Side-chain changes in a minibinder against a Rhizoctonia solani barrel protein

The target was a stress-response A/B barrel domain-containing protein from the fungus Rhizoctonia solani.

Target sequence: MIIHCVLFKINDGDEEYKKKIRAAIEAALRAVPTISKEAEFGPPISLGDSKEYDFALIARFPDRTALDAYAKDPKHEEAKEKVIYPNVKREETIVYDLEYGANSEA

The site lay mainly on two helical stretches of the target. One ran from K19 to A31 and included I21 and the alanines A23, A24, A27 and A28. The other contributed K75, E78, A79, K82 and V83. Small nonpolar side chains thus lay among long, charged ones.

The binder was an 86-residue miniprotein that met this surface with its second and third helices.

Starting binder sequence: HNGMSEEMMQEFMEMFMEQMEEIREEYGDDAEAFAFALSIFFSEFQDMLQEMMEQGMISEEQMEEMRRMMFDEFFDVILDFIANNS

Co-folded model of the target and the binder:
């Protein structure tokens, strides 16, 4: 089982702009056929504790094959190029993928 | 061979585009409501296509072609939403 964690910093703007970008990112990524149907999105409870990261994605994949299919999905690439990259600080985006049960005994 | 006529595919896409426009018109001023409505709507139309394919009304190739067309239109709506200055 893989947990795919992505933290975004949305570009500087007022709250109305940031609400629009969060909504657009969520809609675009949920439309990608290979994303987990249980994917969850949301802003932080506390922005200060979140180091100014103001939007996150948490998605579960059964294995590496499913994650790789999502990573190279043309619709995922389109979402990044058209919606995400123009509106987030790309160089500050954190991707943290963890695998549990990697040891067959665990 | 052919599960769905070209006219039926056109009518399906016209219905899809009309519903997208209604969501934009009704919810476009509320980003959270817009995203929620778009997500539900897009999922419902994808499920409808899948069911039509499983019932033999369209081929898998036709379903995939229609999903591509739906996705392209869906992205145009999202990009317009971003560009629209409230």
């Amino acid at each position: 089982m893989i947990i795919h964690c992505v933290l975004f910093k949305i570009n500087d703007g007022d709250e109305e702009y940031k609400k629009k970008i969060r909504a657009a990112i969520e809609a675009a990524l949920r439309a990608v056929p290979t994303i987990s149907k249980e994917a969850e999105f949301g802003p932080p409870i506390s922005l200060g504790d979140s180091k100014e990261y103001d939007f996150a994605l948490i998605a579960r994949f059964p294995d590496r094959t499913a994650l790789d299919a999502y990573a190279k999905d043309p619709k995922h690439e389109e979402a990044k190029e058209k919606v995400i990259y123009p509106n987030v600080k790309r160089e500050e985006t954190i991707v943290y993928d963890l695998e549990y049960g990697a040891n067959s005994e665990a | 061979h052919n599960g769905m006529s070209e006219e039926m595919m056109q009518e399906f896409m016209e219905m899809f585009m009309e519903q997208m426009e209604e969501i934009r018109e009704e919810y476009g001023d509320d980003a959270e409501a817009f995203a929620f409505a778009l997500s539900i709507f897009f999922s419902e139309f994808q499920d409808m296509l899948q069911e039509m394919m499983e019932q033999g009304m369209i081929s898998e190739e036709q379903m995939e072609e229609m999903r591509r067309m739906m996705f392209d239109e869906f992205f145009d709506v999202i990009l317009d939403f971003i560009a629209n200055n409230s």

Each variant was made from the best design so far, called the template, and compared with it. All structures and binding effects were computed, and experiments would be needed to confirm them.

The first variant, E22→Q/F81→W, was expected to be a stronger binder than the starting design. Binder position 22, in the first helix, had no lasting contact with the target as either residue. In the third helix, W81 kept the backbone hydrogen bond that F81 had made to target K20 and likewise rested against K20 and A23. The larger ring may have covered that patch more fully, although the contacts were unchanged and neither mutation was tested alone. This variant became the template.

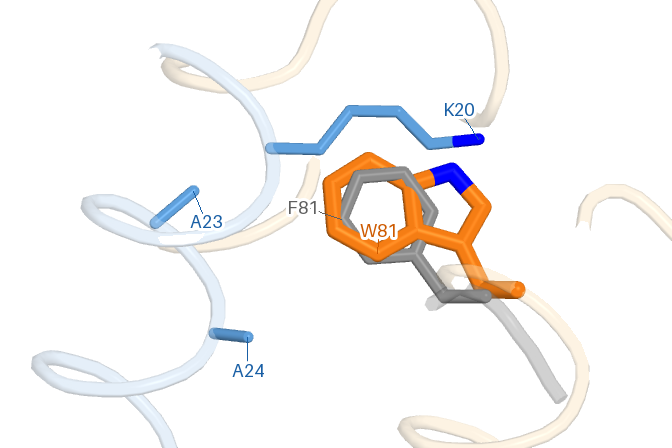
Binder F81→W beside target K20, A23 and A24, with the old side chain gray, the new one orange and target residues blue. Each close-up shows one of several predicted models, with close polar atoms joined by dashes; some don't hold up in repeat predictions, and the text doesn't count them.

With A31→L/F71→W, computed binding went down sharply. Binder A31, in the second helix, had nestled against target K19 and K20, whereas leucine only grazed K19 and A23. In the third helix, W71 stayed against target A31 and K75, exchanged P33 for V32 and formed a hydrogen bond to E78. That bond did not rescue the pair, perhaps because the branched leucine fitted poorly where alanine had sat.

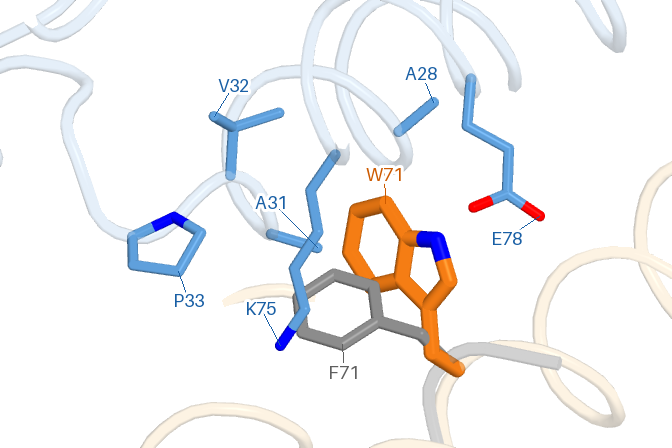
Binder F71→W with target A28, A31, V32, P33, K75 and E78.

Predicted binding was also much weaker for F42→E/F75→W. Binder F42, in the second helix, had covered target A31, which glutamate scarcely reached. Binder W75 kept the phenylalanine's contacts with target A28, E78, A79 and K82, adding V83 and a hydrogen bond to E78. Nearby, however, binder F71 lost target P33 and binder I78 lost target A24. Either a charge beside a nonpolar patch or a bulky ring displacing its neighbors could have been responsible.

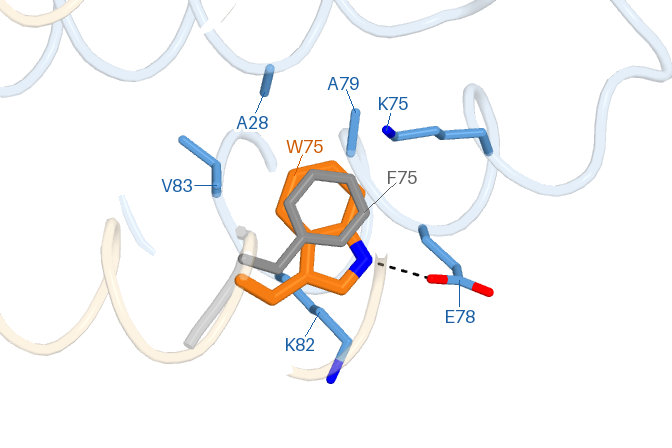
Binder F75→W among target A28, K75, E78, A79, K82 and V83.

The single mutation F74→K made the modelled interaction much weaker. Binder F74, in the third helix, had lain over target A27 and A31. With lysine there, the binder could not be placed reliably on the target, so no new contacts could be described. Alanines offer nothing to compensate a buried charge, which suggested that this position needed to stay nonpolar.

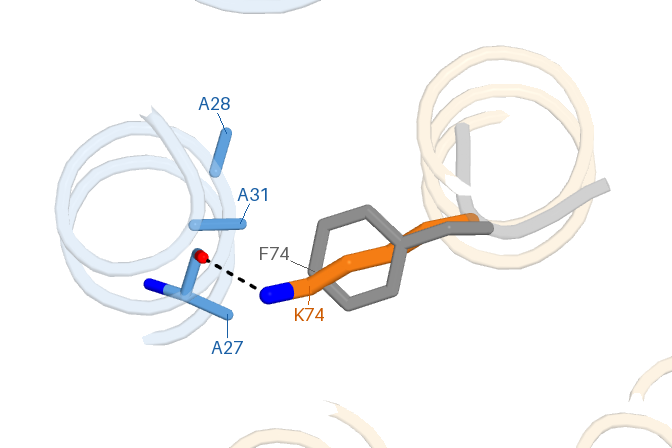
Binder F74→K near target A27, A28 and A31.

A31→G was expected to be a much weaker binder. Without its methyl group, binder residue 31 lost target K19 and K20 and only brushed A23. New contacts elsewhere, from binder S39 to target R30 and binder I78 to target A27 and A28, did not compensate. The methyl probably supplied a close fit against the lysines, and the flexibility of glycine may also have loosened the helix.

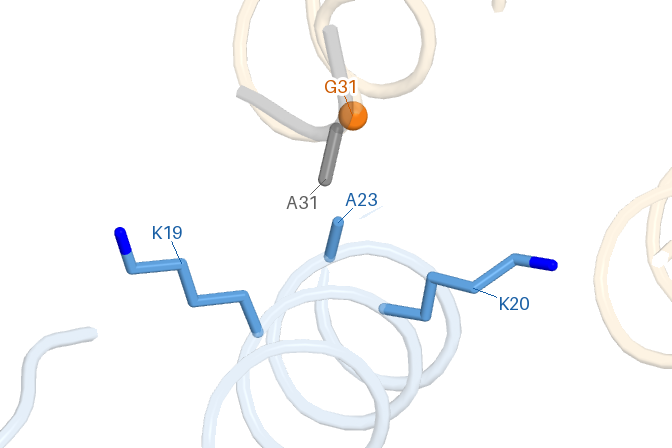
Binder A31→G near target K19, K20 and A23.

For F42→Y/D72→H, computed binding fell steeply. Binder Y42 still lay against target A31. In the third helix, binder D72 had been close to the similarly charged target E78, and histidine replaced that pairing with a hydrogen bond. Binder F71 gained target E78 and lost P33. These changes looked mostly benign and did not explain the size of the loss.

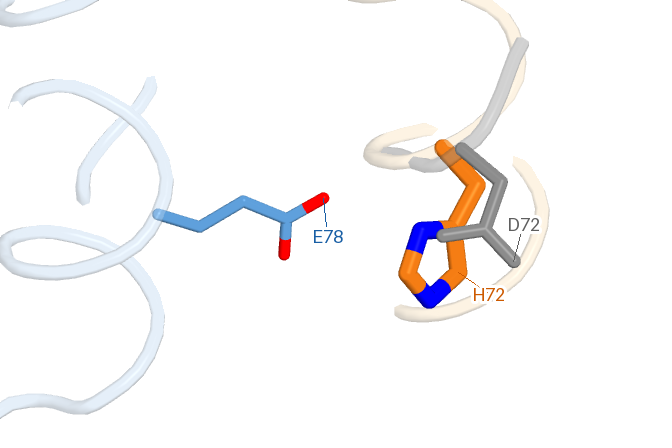
Binder D72→H beside target E78.

The modelled interaction became much weaker with F75→T. Binder F75 had reached between the target helices, touching A28 on one and E78, A79 and K82 on the other. Threonine gave up this packing and made only a hydrogen bond to E78. A short, polar side chain apparently could not replace nonpolar contact here, even when its hydroxyl found a partner.

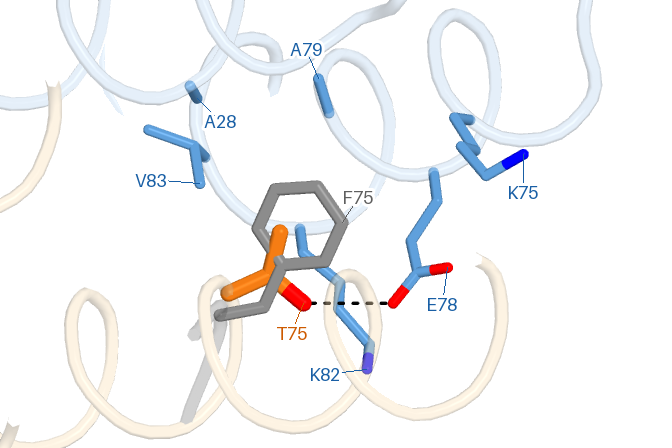
Binder F75→T with target A28, K75, E78, A79, K82 and V83.

S39→K/N84→D gave weaker predicted binding. Binder S39, in the second helix, had made glancing contact with target A27 and R30. Lysine lay against R30, bringing positive charges together in a way that may have cost more than the packing gained. In the binder's terminal loop, D84 only skimmed target K20, as asparagine had, and formed no salt bridge.

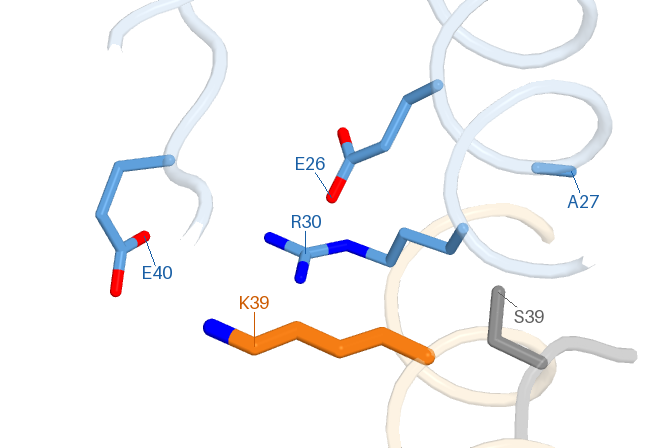
Binder S39→K with target E26, A27, R30 and E40.

With F75→L, computed binding went up. Binder L75 kept target A28 and E78 but no longer reached A79 or K82. Its neighbor, binder F71, gained target V32 and E78 while losing P33. Leucine is nonpolar, unlike threonine, and less bulky than phenylalanine, so it may have filled the space between the target helices while letting adjacent residues settle. A smaller footprint was no disadvantage in this case, and the mutation joined Q22 and W81 in the template.

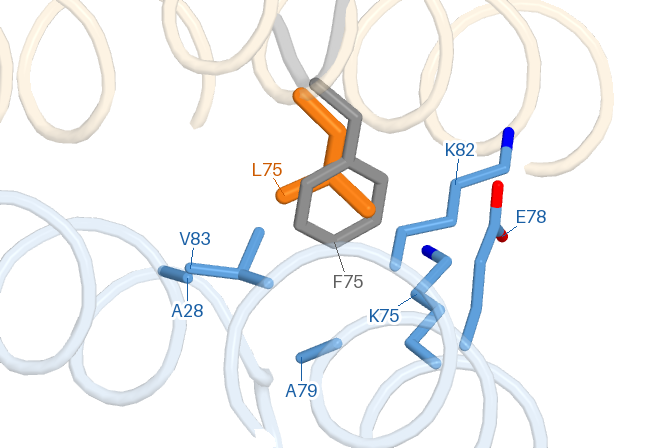
Binder F75→L among target A28, K75, E78, A79, K82 and V83.

D72→E/I82→F was expected to be a much weaker binder than this new template. Binder E72 had only slight contact with target E78. Near the end of the third helix, binder I82 had fitted against target I21 and A24, with a backbone hydrogen bond to K20. Phenylalanine lay against Y17, K20 and I21 instead, and the backbone bonds to K20 from both binder residues 81 and 82 disappeared. The ring may have pushed this end of the helix out of place, though its effect was not separated from that of E72.

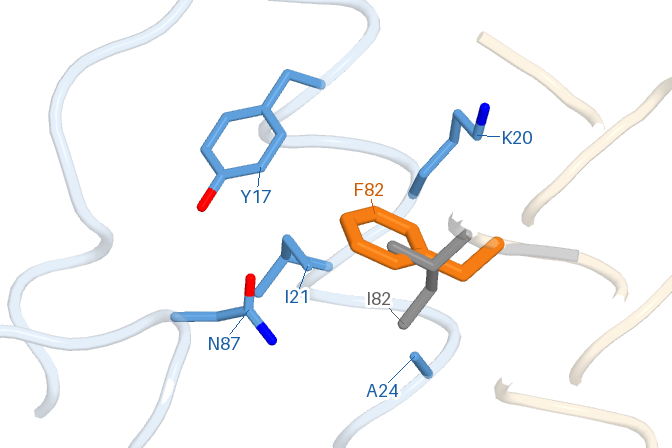
Binder I82→F with target Y17, K20, I21, A24 and N87.

A31→P/L75→I left predicted binding about the same. Binder P31 kept alanine's contacts with target K19 and K20, while binder I75 retained target A28 and traded E78 for K82 and V83. Both replacements were compact and nonpolar, which may explain why the pair was tolerated, although opposing effects could have cancelled. The template was unchanged.

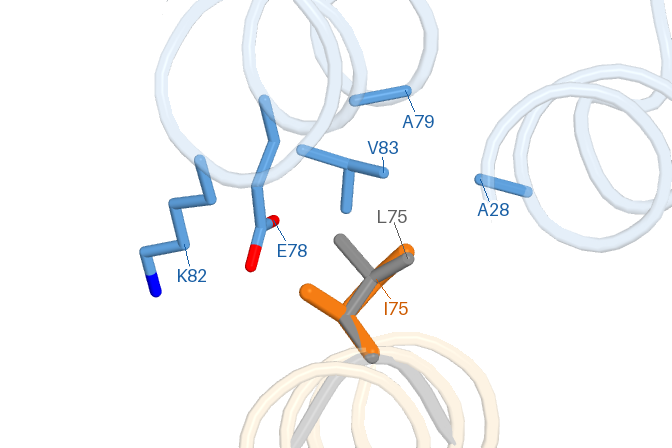
Binder L75→I with target A28, E78, A79, K82 and V83.

The modelled interaction got weaker with F71→Y/D72→E. Binder F71 had touched target A31, V32, K75 and E78. Tyrosine formed hydrogen bonds to the target backbone at A28 and K75, but kept its packing only with A31 and K75. Binder E72 remained near the like charge of target E78. The new bonds may not have repaid the lost packing and the burial of a hydroxyl, or the longer acid may have been at fault.

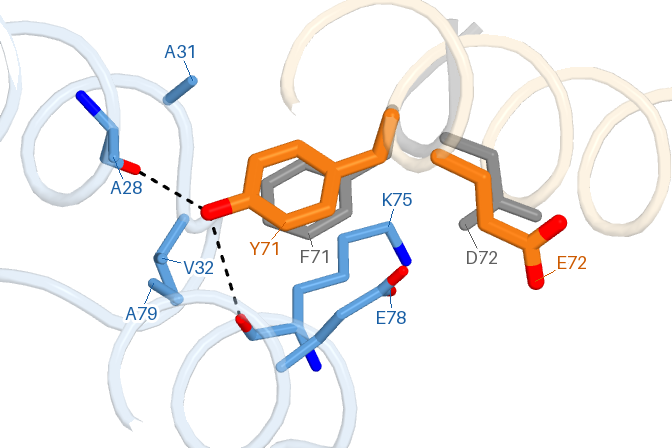
Binder F71→Y/D72→E with target A28, A31, V32, K75, E78 and A79.

Computed binding hardly moved with F71→W/I82→V. Binder W71 kept all the phenylalanine's partners, added target A79 and hydrogen-bonded to E78, which also formed a salt bridge with binder R68. Meanwhile, binder V82 held target I21 but lost A24 and the backbone bond to K20, and binder L75 lost target A28. Gains and losses may have balanced, and the variant was not kept. It did show that tryptophan could be accommodated at position 71, at least in this combination.

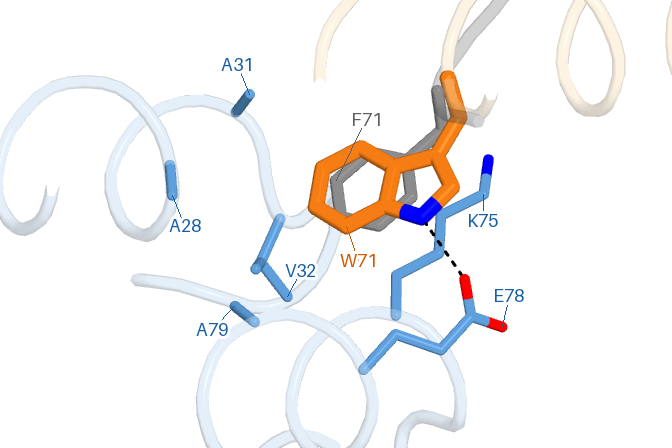
Binder F71→W among target A28, A31, V32, K75, E78 and A79.

For A35→E/F74→W, predicted binding was far weaker. Binder A35, in the second helix, had rested on target A23. Glutamate extended to E26 and A27 and formed a salt bridge with R30, but also brought its charge close to that of E26. Binder W74 stayed on target A31 and replaced packing against A27 with a hydrogen bond to its backbone. Both mutations put larger, more polar groups over the target's alanines, and either could have spoiled a close fit.

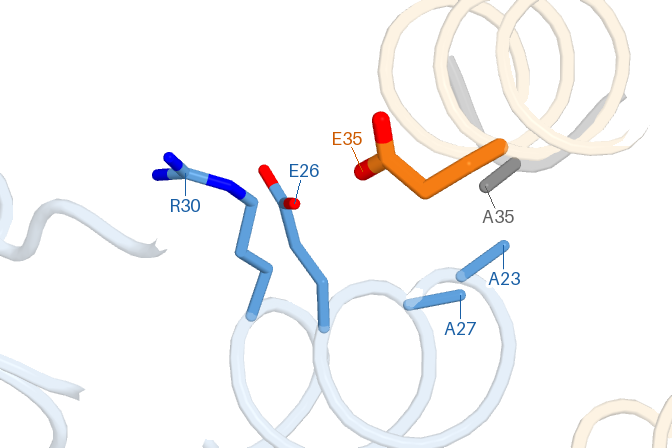
Binder A35→E with target A23, E26, A27 and R30.

R68→W/I78→S lowered computed binding. Binder R68, in the third helix, had only just reached target K75, whereas tryptophan leaned on both P74 and K75. Binder I78 had covered target A24 and A27, and serine made no persistent contact. Nonpolar cover lost from the middle of the site probably outweighed that added at its edge.

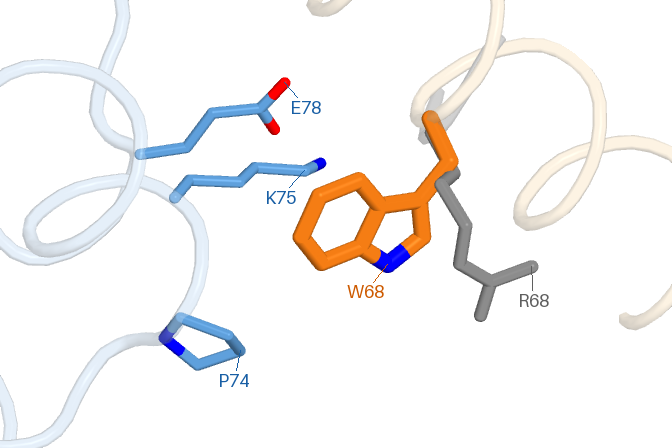
Binder R68→W beside target P74, K75 and E78.

A31→Y was expected to be a weaker binder. Binder Y31 preserved the contacts with target K19 and K20 and also reached E16, to which it formed a hydrogen bond. The contacts alone did not account for the decline. Taken with the glycine, leucine and proline variants, the result suggested that this position preferred a small side chain, provided it still reached the target.

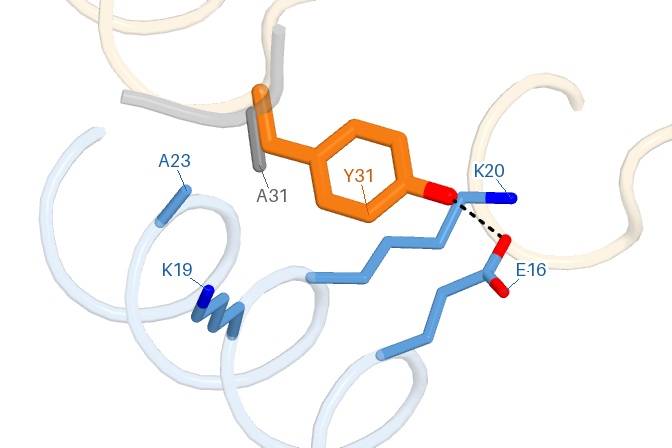
Binder A31→Y with target E16, K19, K20 and A23.

Predicted binding was weaker with F71→M. Binder M71 kept target A31 and K75 but lost V32 and E78, as tyrosine had in its packing. A narrow, flexible chain probably could not span this part of the site as well as a broad aromatic ring, despite being nonpolar.

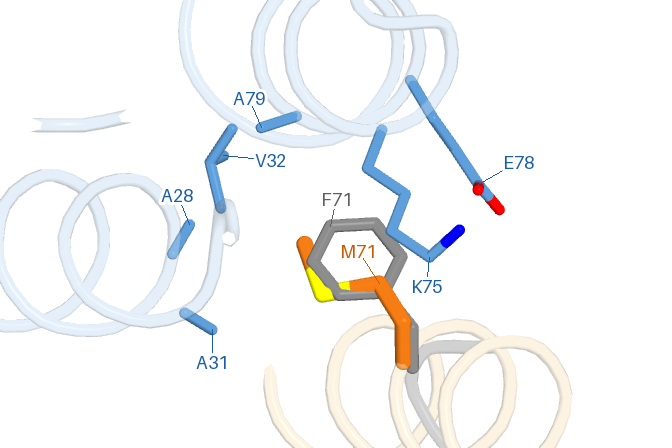
Binder F71→M with target A28, A31, V32, K75, E78 and A79.

With R68→D/F74→L, the modelled interaction got stronger. Binder D68 formed a salt bridge with target K75, where arginine had offered a like charge and little contact. Binder L74 touched target A27 and A31 more lightly than phenylalanine had but, unlike lysine, brought no charge to them. Elsewhere, binder W81 gained contact with target A23 and binder A31 lost target K20. The salt bridge was a plausible source of the improvement, although neither mutation was tested alone. Both were carried forward.

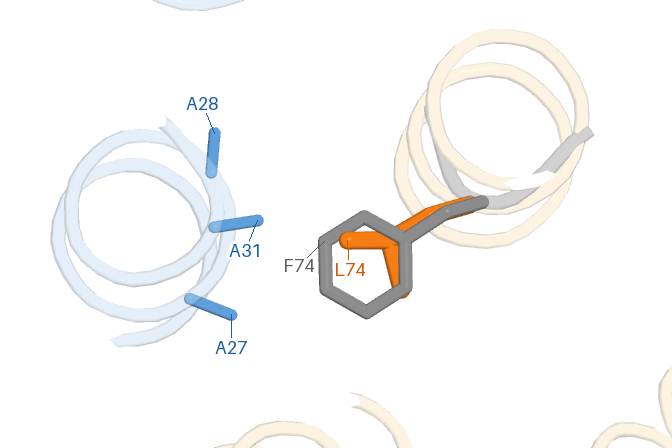
Binder F74→L near target A27, A28 and A31.

This last variant was the best overall. It carried E22→Q/R68→D/F74→L/F75→L/F81→W, had a confidently modelled interface and was expected to be a much stronger binder than the starting design.

Final binder sequence: HNGMSEEMMQEFMEMFMEQMEQIREEYGDDAEAFAFALSIFFSEFQDMLQEMMEQGMISEEQMEEMRDMMFDELLDVILDWIANNS

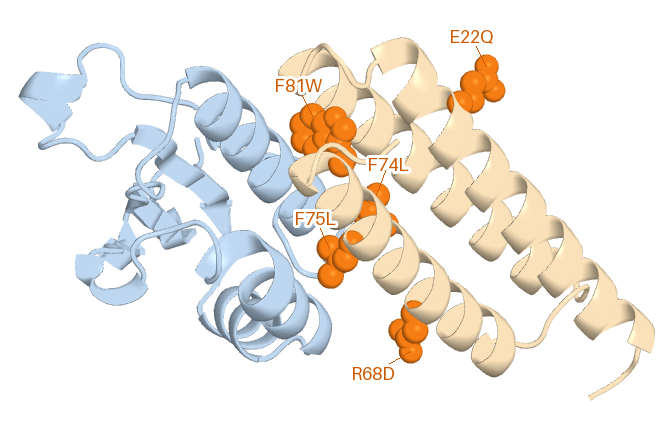
The final complex, with the target pale blue, the binder pale orange and side chains that differ from the start as orange spheres.

The predictions favored a close, nonpolar fit over the target's alanine-rich surface, carried mainly by the binder's third helix. They favored a broad ring at binder position 71 against target A31, V32, K75 and E78, a medium-sized aliphatic residue at 75 against target A28, and a nonpolar residue at 74. The best design also had binder I78 over target A24, A27 and A28, and binder L79 against target K82 and V83. Binder W81 and I82 covered the region from target K20 to A24, with backbone hydrogen bonds to K20. On the second helix, the preferred designs kept small residues at 31 and 35, L38 against target A27 and F42 against target A31. At the rim, an acid at binder position 68 appeared to suit target K75.

The predictions disfavored lysine at binder position 74, threonine at 75, methionine at 71, and glycine or tyrosine at 31. Paired mutations argued less directly against charge at 35 or 42, a positive residue facing target R30, serine at 78 and a bulky ring at 82. Added hydrogen bonds repeatedly accompanied weaker predicted binding, so the models favored preserving the nonpolar fit and leaving charge pairing to the edge of the site.